Designing an antibody Fv against NblA

The target is the phycobilisome degradation protein NblA from Cyanophyceae: MMTPQVSAPQLSIEQIVLEIFSTRRITRTDRRRLMSMLLAKDFLSSEEQNSINRMFESLRQGAIRVVD

Our starting Fv, numbered sequentially along each chain, is: VH: EVQLQQSGPELVKPGASVKISCKASGYTSKRFSMHWVKQSHGKSLEWVGYTKIADGKTGYNQKFKSKATLTLDNSSRTAYMELRSLTSEDSAVYYCVRLFYVRGLLLVFYWGQGTTLTVSS VL: DIKMTQSPSSMYASLGERVTITCKASQGIDMFLSWFQQKPGKSPKTLIYRTLLSMDGVPSRFSGSGSGQDYSLTISSLEYEDMGIYYCLQDKNNTLTFGAGTKLELK

A model of the two together, with the target as the first chain:
């Protein structure tokens, strides 16, 4: 049975995306880090998928700037 | 890292059939598709179809429905493409490509090394 | 079907030059666009996913941009090893559609 998650201190996909929304910028390091995390997973949760989709929608709308 | 190993080059006569294999290693996930791509004369790329690893379902480009049969041996993680009634127009390099789908987010394209098919009389 | 118009079909560029290759889709593809490189006699190597996401080991000089129907791959400073053919690929509608390729040659 699953209790609220207590995991190793590493950034989650949601946390990286939240940081990107906070700064309104997506760096080259962010993009490489997101790709590395996605490649390591067999499965994305609905929350993870929604976070990535919101990020791309915001990029499409110009609300997040690509830097580097 | 994902690796895709394809079977070796094939030299065949018109009218024959050939079966090309593509074995995946690295990831154990069942949430990806194996796609096949034809490259004619080192230039034009055409999608042939796919096999979903989870359930073996296939989809085909209509252009290739009468030419290709896609199958999967899930226990060995090997996808197969059989090409039938070969003509010289089937001579090409054929690639398998592993795609990992998550609700319209296409994450990874891993390409096999290619299998050269030569159909000659 | 979604058609991909890639341009130019070929180009010559000098070392250190900024190079831009474009793909235009016949309809909006919502950033479902990838770029890959193919060197002579080699299998394709994927560079960029979903317009912006770089594969590990891809040099930082490679970047993607675009939205809607219009997409670009940029090499900020061309190096000798960048010679080859570049392709775009869209995957929005359960089919894969490729650009015709851009052959990049050193001057």
């Amino acid at each position: 049975m699953m209790t609220p998650q207590v995991s190793a201190p590493q950034l989650s996909i949601e946390q990286i995306v939240l940081e990107i929304f906070s700064t309104r910028r997506i760096t080259r390091t962010d993009r490489r880090r997101l790709m590395s995390m996605l490649l390591a997973k067999d499965f994305l949760s609905s929350e993870e998928q929604n976070s990535i989709n919101r990020m791309f929608e915001s990029l499409r709308q110009g609300a997040i700037r690509v830097v580097d | 890292e994902v690796q895709l190993q394809q079977s070796g080059p094939e030299l065949v006569k018109p009218g024959a059939s050939v079966k090309i294999s593509c074995k995946a290693s690295g990831y154990t996930s069942k949430r990806f598709s194996m796609h096949w791509v034809k490259q004619s004369h080192g230039k034009s790329l055409e999608w042939v179809g796919y096999t979903k690893i989870a359930d073996g379902k296939t989809g085909y480009n209509q252009k290739f429905k009468s030419k290709a049969t896609l199958t999967l041996d899930n226990s060995s993680r090997t996808a197969y493409m059989e090409l039938r009634s070969l003509t010289s127009e089937d001579s090409a390099v054929y690639y398998c490509v592993r795609l990992f789908y998550v609700r319209g987010l296409l994450l990874v394209f891993y390409w096999g090394q290619g299998t050269t098919l030569t159909v000659s009389s | 079907d979604i058609k991909m118009t890639q341009s130019p079909s070929s180009m010559y560029a000098s070392l250190g030059e900024r190079v831009t290759i474009t793909c235009k889709a016949s309809q909006g593809i919502d950033m479902f666009l990838s770029w890959f490189q193919q060197k002579p006699g080699k299998s394709p190597k994927t560079l960029i996913y979903r317009t912006l996401l770089s594969m590990d080991g891809v040099p930082s000089r490679f970047s993607g941009s675009g939205s809607g129907q219009d997409y670009s791959l940029t090499i900020s400073s061309l190096e000798y090893e960048d010679m080859g053919i570049y392709y775009c690929l869209q995957d929005k509608n359960n089919t894969l559609t490729f650009g015709a390729g851009t052959k990049l040659e050193l001057k």

Every structure and binding outcome here is a computational prediction, and none has been measured.

We begin with VL M55→V in CDR-L2, where the methionine only grazes target R32, M35 and L39. The variant scores level with the start, which remains our working design. Valine finds no lasting contact, while neighbouring VL D56 gains a salt bridge to target R32. The methionine seems to contribute little that cannot be replaced.

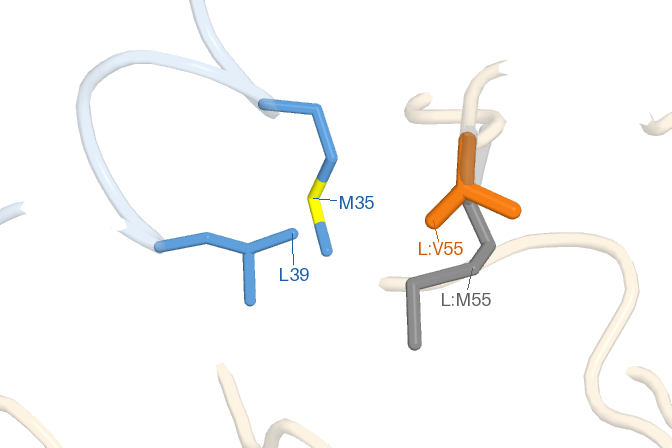
VL M55→V beside target M35 and L39, with the old side chain gray, the new one orange and target residues blue. Here and below, any dashes link polar atoms that lie close in one sampled model; the text counts only contacts that most of the models share.

Over in CDR-H3, VH R103→L replaces an arginine that rests against target Q49. It scores about the same, and we keep the arginine. Leucine also meets Q49, and the pose shifts, with VH F100 taking over target L39 from VH V108. Apparently this contact does not need a positive charge.

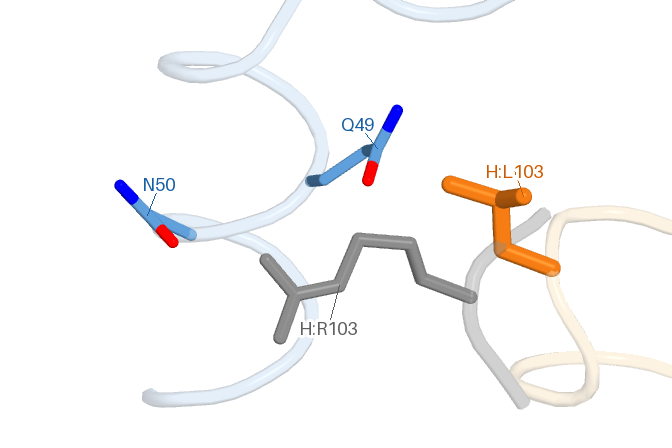
VH R103→L, shown with target Q49 and N50.

VL R50→K changes a CDR-L2 arginine that lies against target F56. The result is a tie, so the working design stands. Lysine touches the same ring, plausibly because both side chains offer a long hydrocarbon stem and a positive tip.

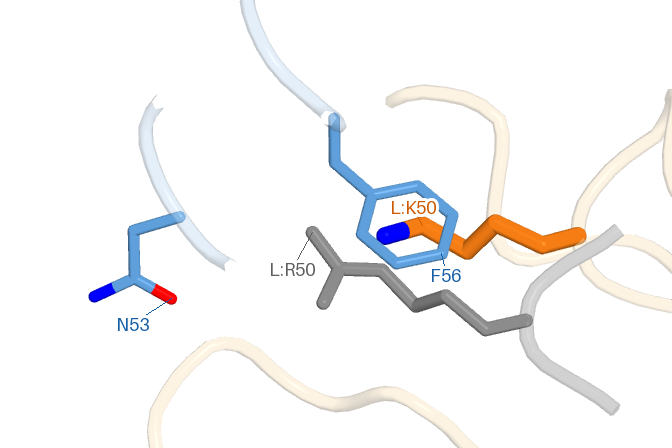
VL R50→K, shown with target N53 and F56.

Now consider a charge reversal in CDR-H1, VH R31→D, where the arginine leans on target F43. This scores neither above nor below the working design and is set aside. Aspartate gives up the ring and forms a hydrogen bond with target D42, backbone to backbone, which requires no particular side chain. The pose moves, and the contacts gained and lost elsewhere may cancel out.

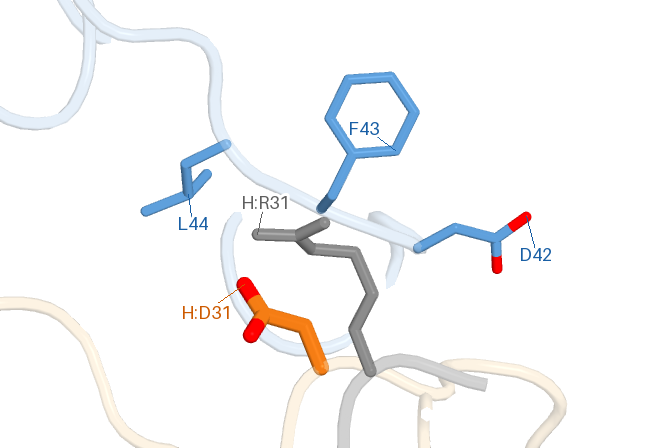
VH R31→D, shown with target D42, F43 and L44.

VL D56→W puts a large aromatic group in CDR-L2, where aspartate just brushes target R32 and S36. The score hardly moves, and aspartate stays. Tryptophan lies against R32, with a backbone hydrogen bond to it as well, while VH V102 loses target Q49. Added local contact evidently need not improve the whole interface.

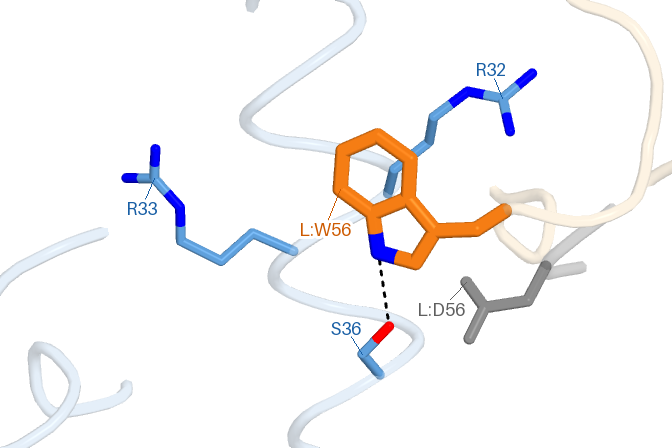
VL D56→W, shown with target R32, R33 and S36.

With VH Y27→S we remove a CDR-H1 ring that has only a glancing contact with target L39. The variant comes out even and is not kept. Serine makes no steady contact, and some CDR-H3 contacts rearrange. The tyrosine probably carries little of the interface in this pose.

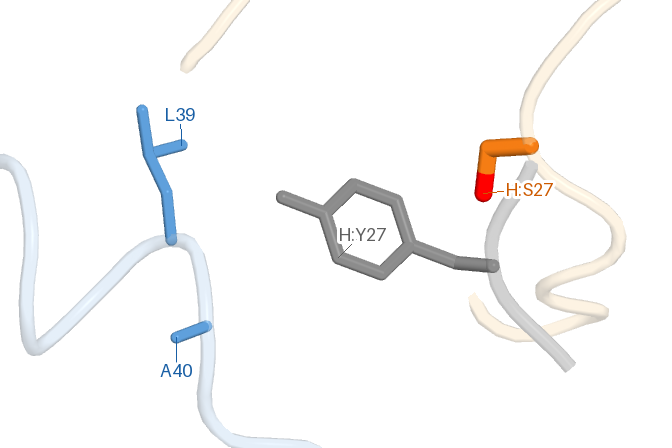
VH Y27→S, shown with target L39 and A40.

Next is a pair in CDR-H3, VH L105→A + VH L106→Y. The first leucine sits against target I52 and F56, and the second has no stable partner on the target. This variant scores above the working design and takes its place. Neither new side chain holds a steady target contact in this model, but the pose shifts. VH F100 settles onto target L38 and L39, and VH S29 hydrogen-bonds to the backbone of target K41, while VH V108 and CDR-L2 give up some contacts. The gain may come from this reseating, and we cannot assign it to either edit alone.

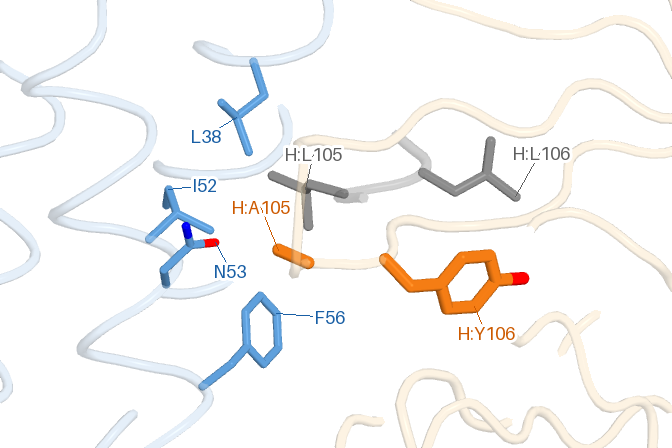
VH L105→A + VH L106→Y, shown with target L38, I52, N53 and F56.

We return to CDR-H1 for VH R31→M. In the current pose, the arginine rests on target D42. Methionine scores above it, and we carry the edit forward. The new side chain reaches target F43, L44 and Q49. Nearby, VH K30 gains target F43 and a backbone hydrogen bond with D42, and VH Y27 meets target A40, although VL Y49 loses target M35. A flexible, nonpolar side chain likely suits the F43 and L44 patch better than a charged one. That would fit with aspartate bringing no gain here, though it was tried in an earlier design.

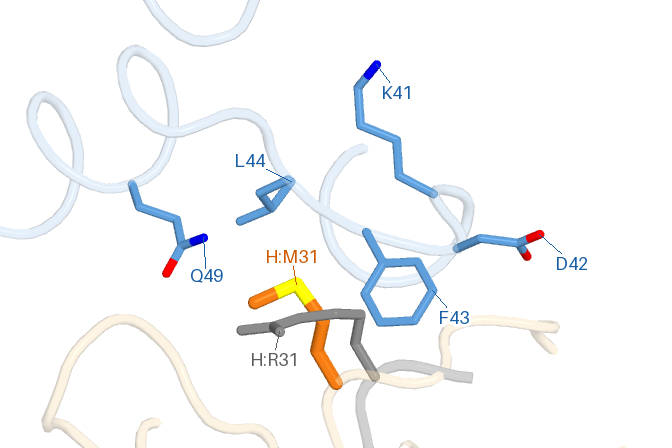
VH R31→M, shown with target K41, D42, F43, L44 and Q49.

VH F100→D swaps the CDR-H3 ring lying on target L38 and L39 for a small acid. It scores far below the working design, so phenylalanine stays. The complex can no longer be modelled with confidence, which leaves us no new contacts to read. Presumably the edit both removes hydrophobic packing and asks a charge to shed water beside two leucines that offer nothing in return.

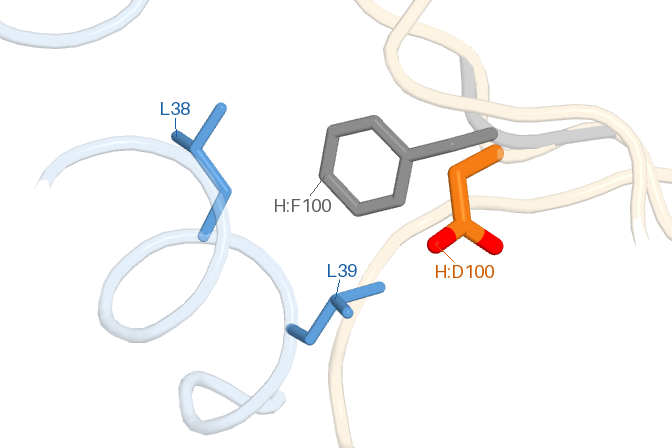
VH F100→D, laid onto the earlier design's pose, with target L38 and L39.

In CDR-H2, VH A54→G deletes a methyl group that touches target F43. We see no real change in score and retain alanine. Glycine loses the contact, while VH F100 picks up target L44, suggesting that this small contact is dispensable.

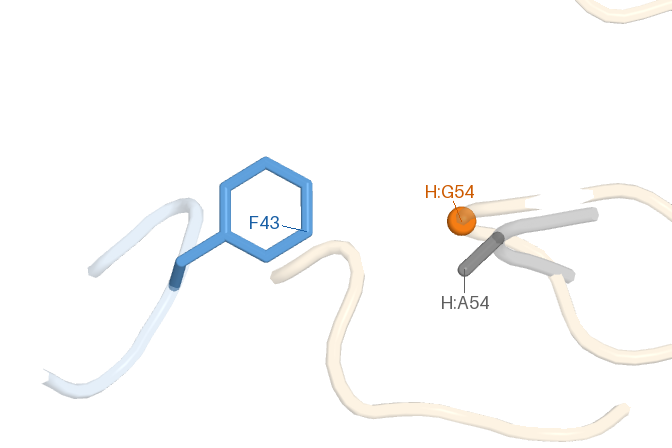
VH A54→G, shown with target F43.

VH V102→I enlarges a CDR-H3 residue nestled against target L44, Q49 and I52. The two designs score alike, and valine remains. Isoleucine touches the same residues, so there seems to be room for the extra carbon but no reward for it.

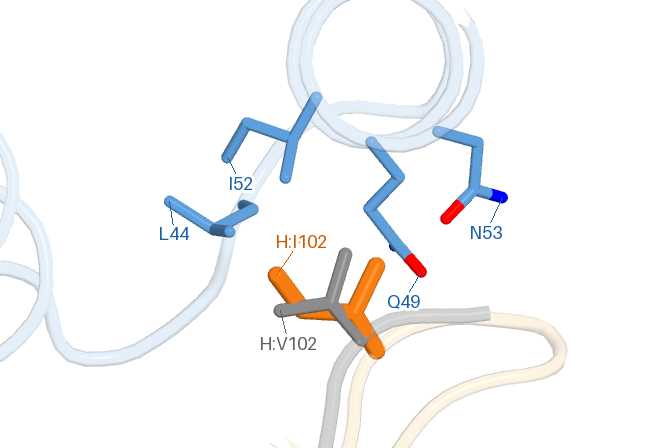
VH V102→I, shown with target L44, Q49, I52 and N53.

That edit also appears in a pair, VH K30→D + VH V102→I. The CDR-H1 lysine lies on target F43 and shares a backbone hydrogen bond with D42, and the valine has the partners we just saw. Together they score below the working design and are dropped. Isoleucine keeps its contacts and aspartate keeps the backbone bond, but target F43 slips away from both VH position 30 and VH A54. Since isoleucine alone was neutral, suspicion falls on the aspartate, which lacks lysine's long stem and brings a negative charge near target D42.

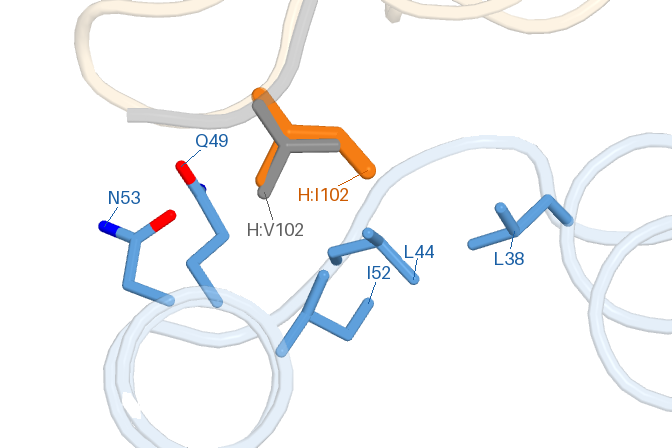
VH V102→I from the paired variant, shown with target L38, L44, Q49, I52 and N53.

On the other chain, take VL Y49→W + VL L52→Y. The framework tyrosine skims target R31 and M35, and the CDR-L2 leucine contacts target V66. The score lands far below that of the working design, and neither edit is kept. Yet tryptophan now presses on M35, and the new tyrosine on L59 and V66. These contacts do not explain the loss, and we cannot tell which edit is responsible.

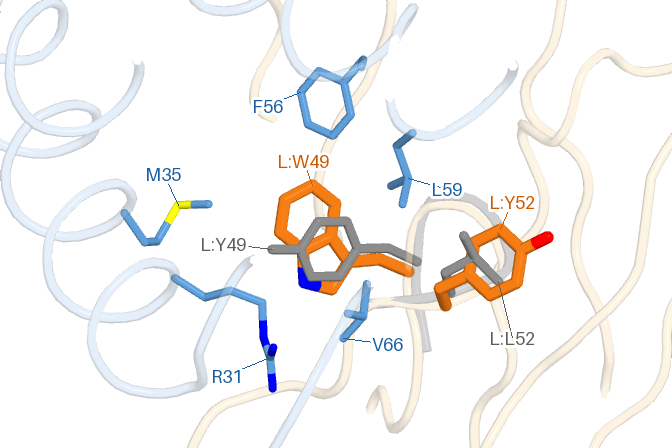
VL Y49→W + VL L52→Y, shown with target R31, M35, F56, L59 and V66.

VH T28→L + VL S54→Y spans both chains. The CDR-H1 threonine lightly touches target L39 and D42, while the CDR-L2 serine hydrogen-bonds to target R28 and R31. This pair scores far below the working design and is discarded. Leucine finds no steady partner, and tyrosine trades the hydrogen bonds for contact with target V66. Among other rearrangements, VH K30 and VH A54 lose target F43. Removing a small polar partner for the arginines is a plausible cause, but neither edit was tried alone.

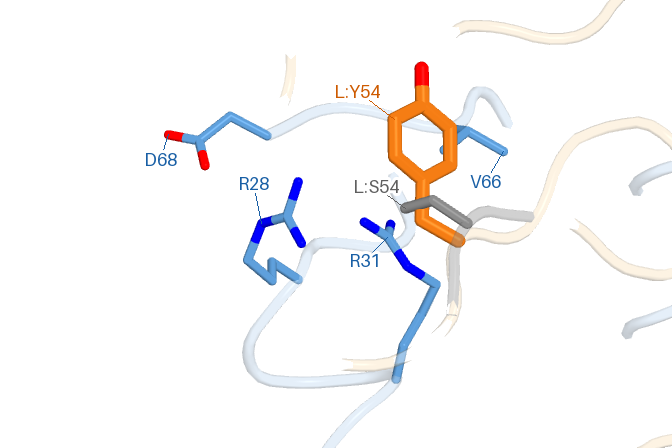
VL S54→Y from the paired variant, shown with target R28, R31, V66 and D68.

VH L107→A trims a CDR-H3 leucine that sits against target F56. The variant scores above the working design, and we adopt it. Alanine itself has no steady target contact. Instead, VH F100 extends to target M35, VH M31 gains target K41, and VH K30 moves from target F43 to D42, while VH A54 and VH V102 lose target F43 and Q49, respectively. Less bulk may let the loop seat its other side chains more comfortably.

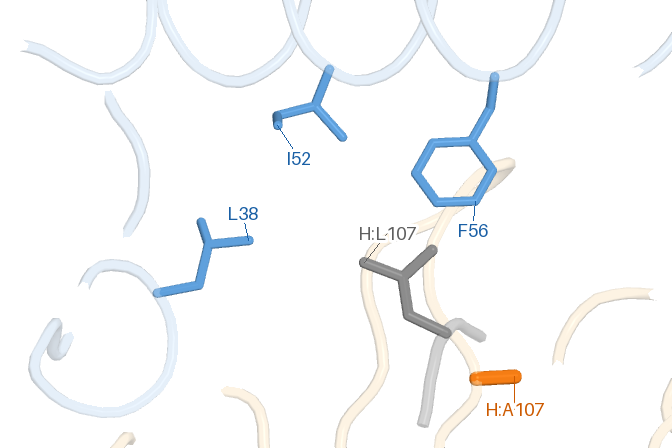
VH L107→A, shown with target L38, I52 and F56.

Back in CDR-L2, VL L53→Y replaces a leucine tucked among target R31, F56 and V66. Tyrosine scores far below leucine, which we keep. It hydrogen-bonds to the backbone of F56 and touches F56 and L59, but leaves R31 and V66. Meanwhile VL S54 loses its hydrogen bond to target R31, VL R50 loses target F56, and VH Y106 loses a contact it now has with target I52. The longer ring probably fits poorly and displaces its neighbours.

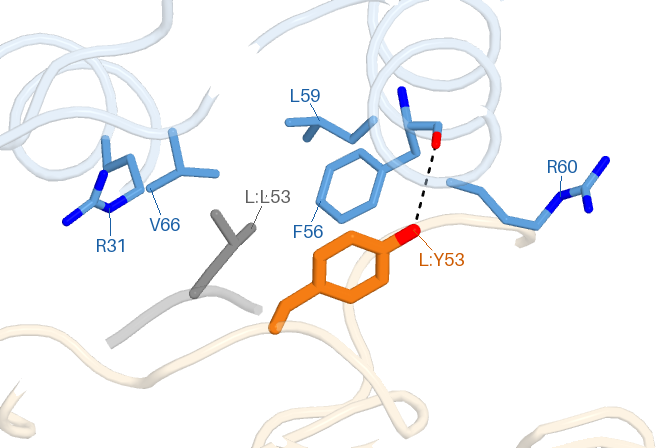
VL L53→Y, shown with target R31, F56, L59, R60 and V66.

VH V108→T exchanges a methyl for a hydroxyl in CDR-H3, where valine only just reaches target M35. It scores below the working design, so valine stays. Threonine makes the same faint contact, leaving the drop unexplained by contacts alone. Perhaps a polar group is unwelcome in these surroundings.

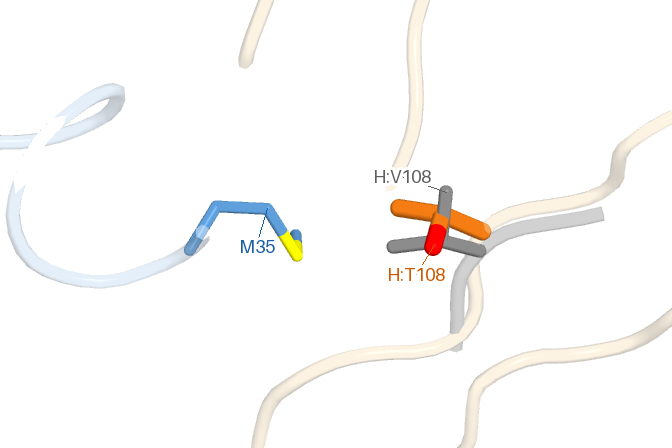
VH V108→T, shown with target M35.

The best design overall therefore carries VH R31→M + VH L105→A + VH L106→Y + VH L107→A. It scores far above the start, and its interface is predicted with confidence.

Its sequence is: VH: EVQLQQSGPELVKPGASVKISCKASGYTSKMFSMHWVKQSHGKSLEWVGYTKIADGKTGYNQKFKSKATLTLDNSSRTAYMELRSLTSEDSAVYYCVRLFYVRGAYAVFYWGQGTTLTVSS VL: DIKMTQSPSSMYASLGERVTITCKASQGIDMFLSWFQQKPGKSPKTLIYRTLLSMDGVPSRFSGSGSGQDYSLTISSLEYEDMGIYYCLQDKNNTLTFGAGTKLELK

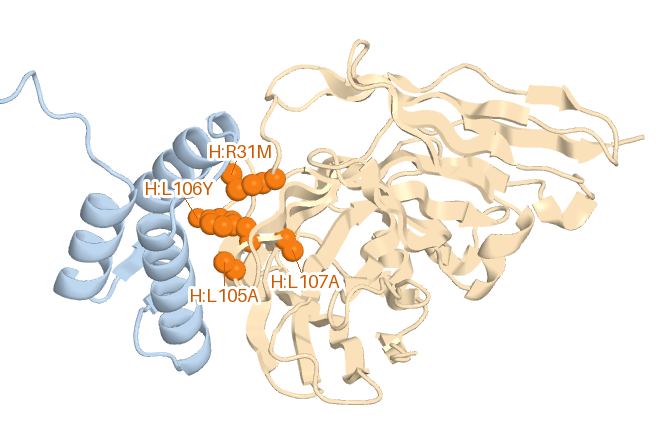
The whole final complex, with the target pale blue, the binder pale orange and side chains that differ from the start as orange spheres.

So what does this target want from a binder? The predictions favor aromatic side chains from CDR-H3 on its hydrophobic helical surface. In the final model, VH F100 covers target M35, L38 and L39, and VH Y106 lies against target M35, L38, I52 and F56. Small alanines flank that tyrosine, although only the one at VH 107 was tested alone. Beside the target's K41 to L44 loop, the predictions favor flexible, nonpolar methionine at VH 31, supported by lysine at VH 30 and a hydrogen bond from VH S29. Either valine or isoleucine serves at VH 102.

In VL, they favor keeping CDR-L2 as it is: leucine at VL 53 among target R31, F56 and V66, and a small hydrogen-bonding serine at VL 54 beside target R31. They argue against an acid at VH 100 and probably VH 30, threonine at VH 108, and tyrosine at VL 53. Larger aromatics at VL 49, 52 and 54 are also suspect, though seen only in paired edits. Across these models, how the loops sit together appears to matter more than how much any single side chain touches.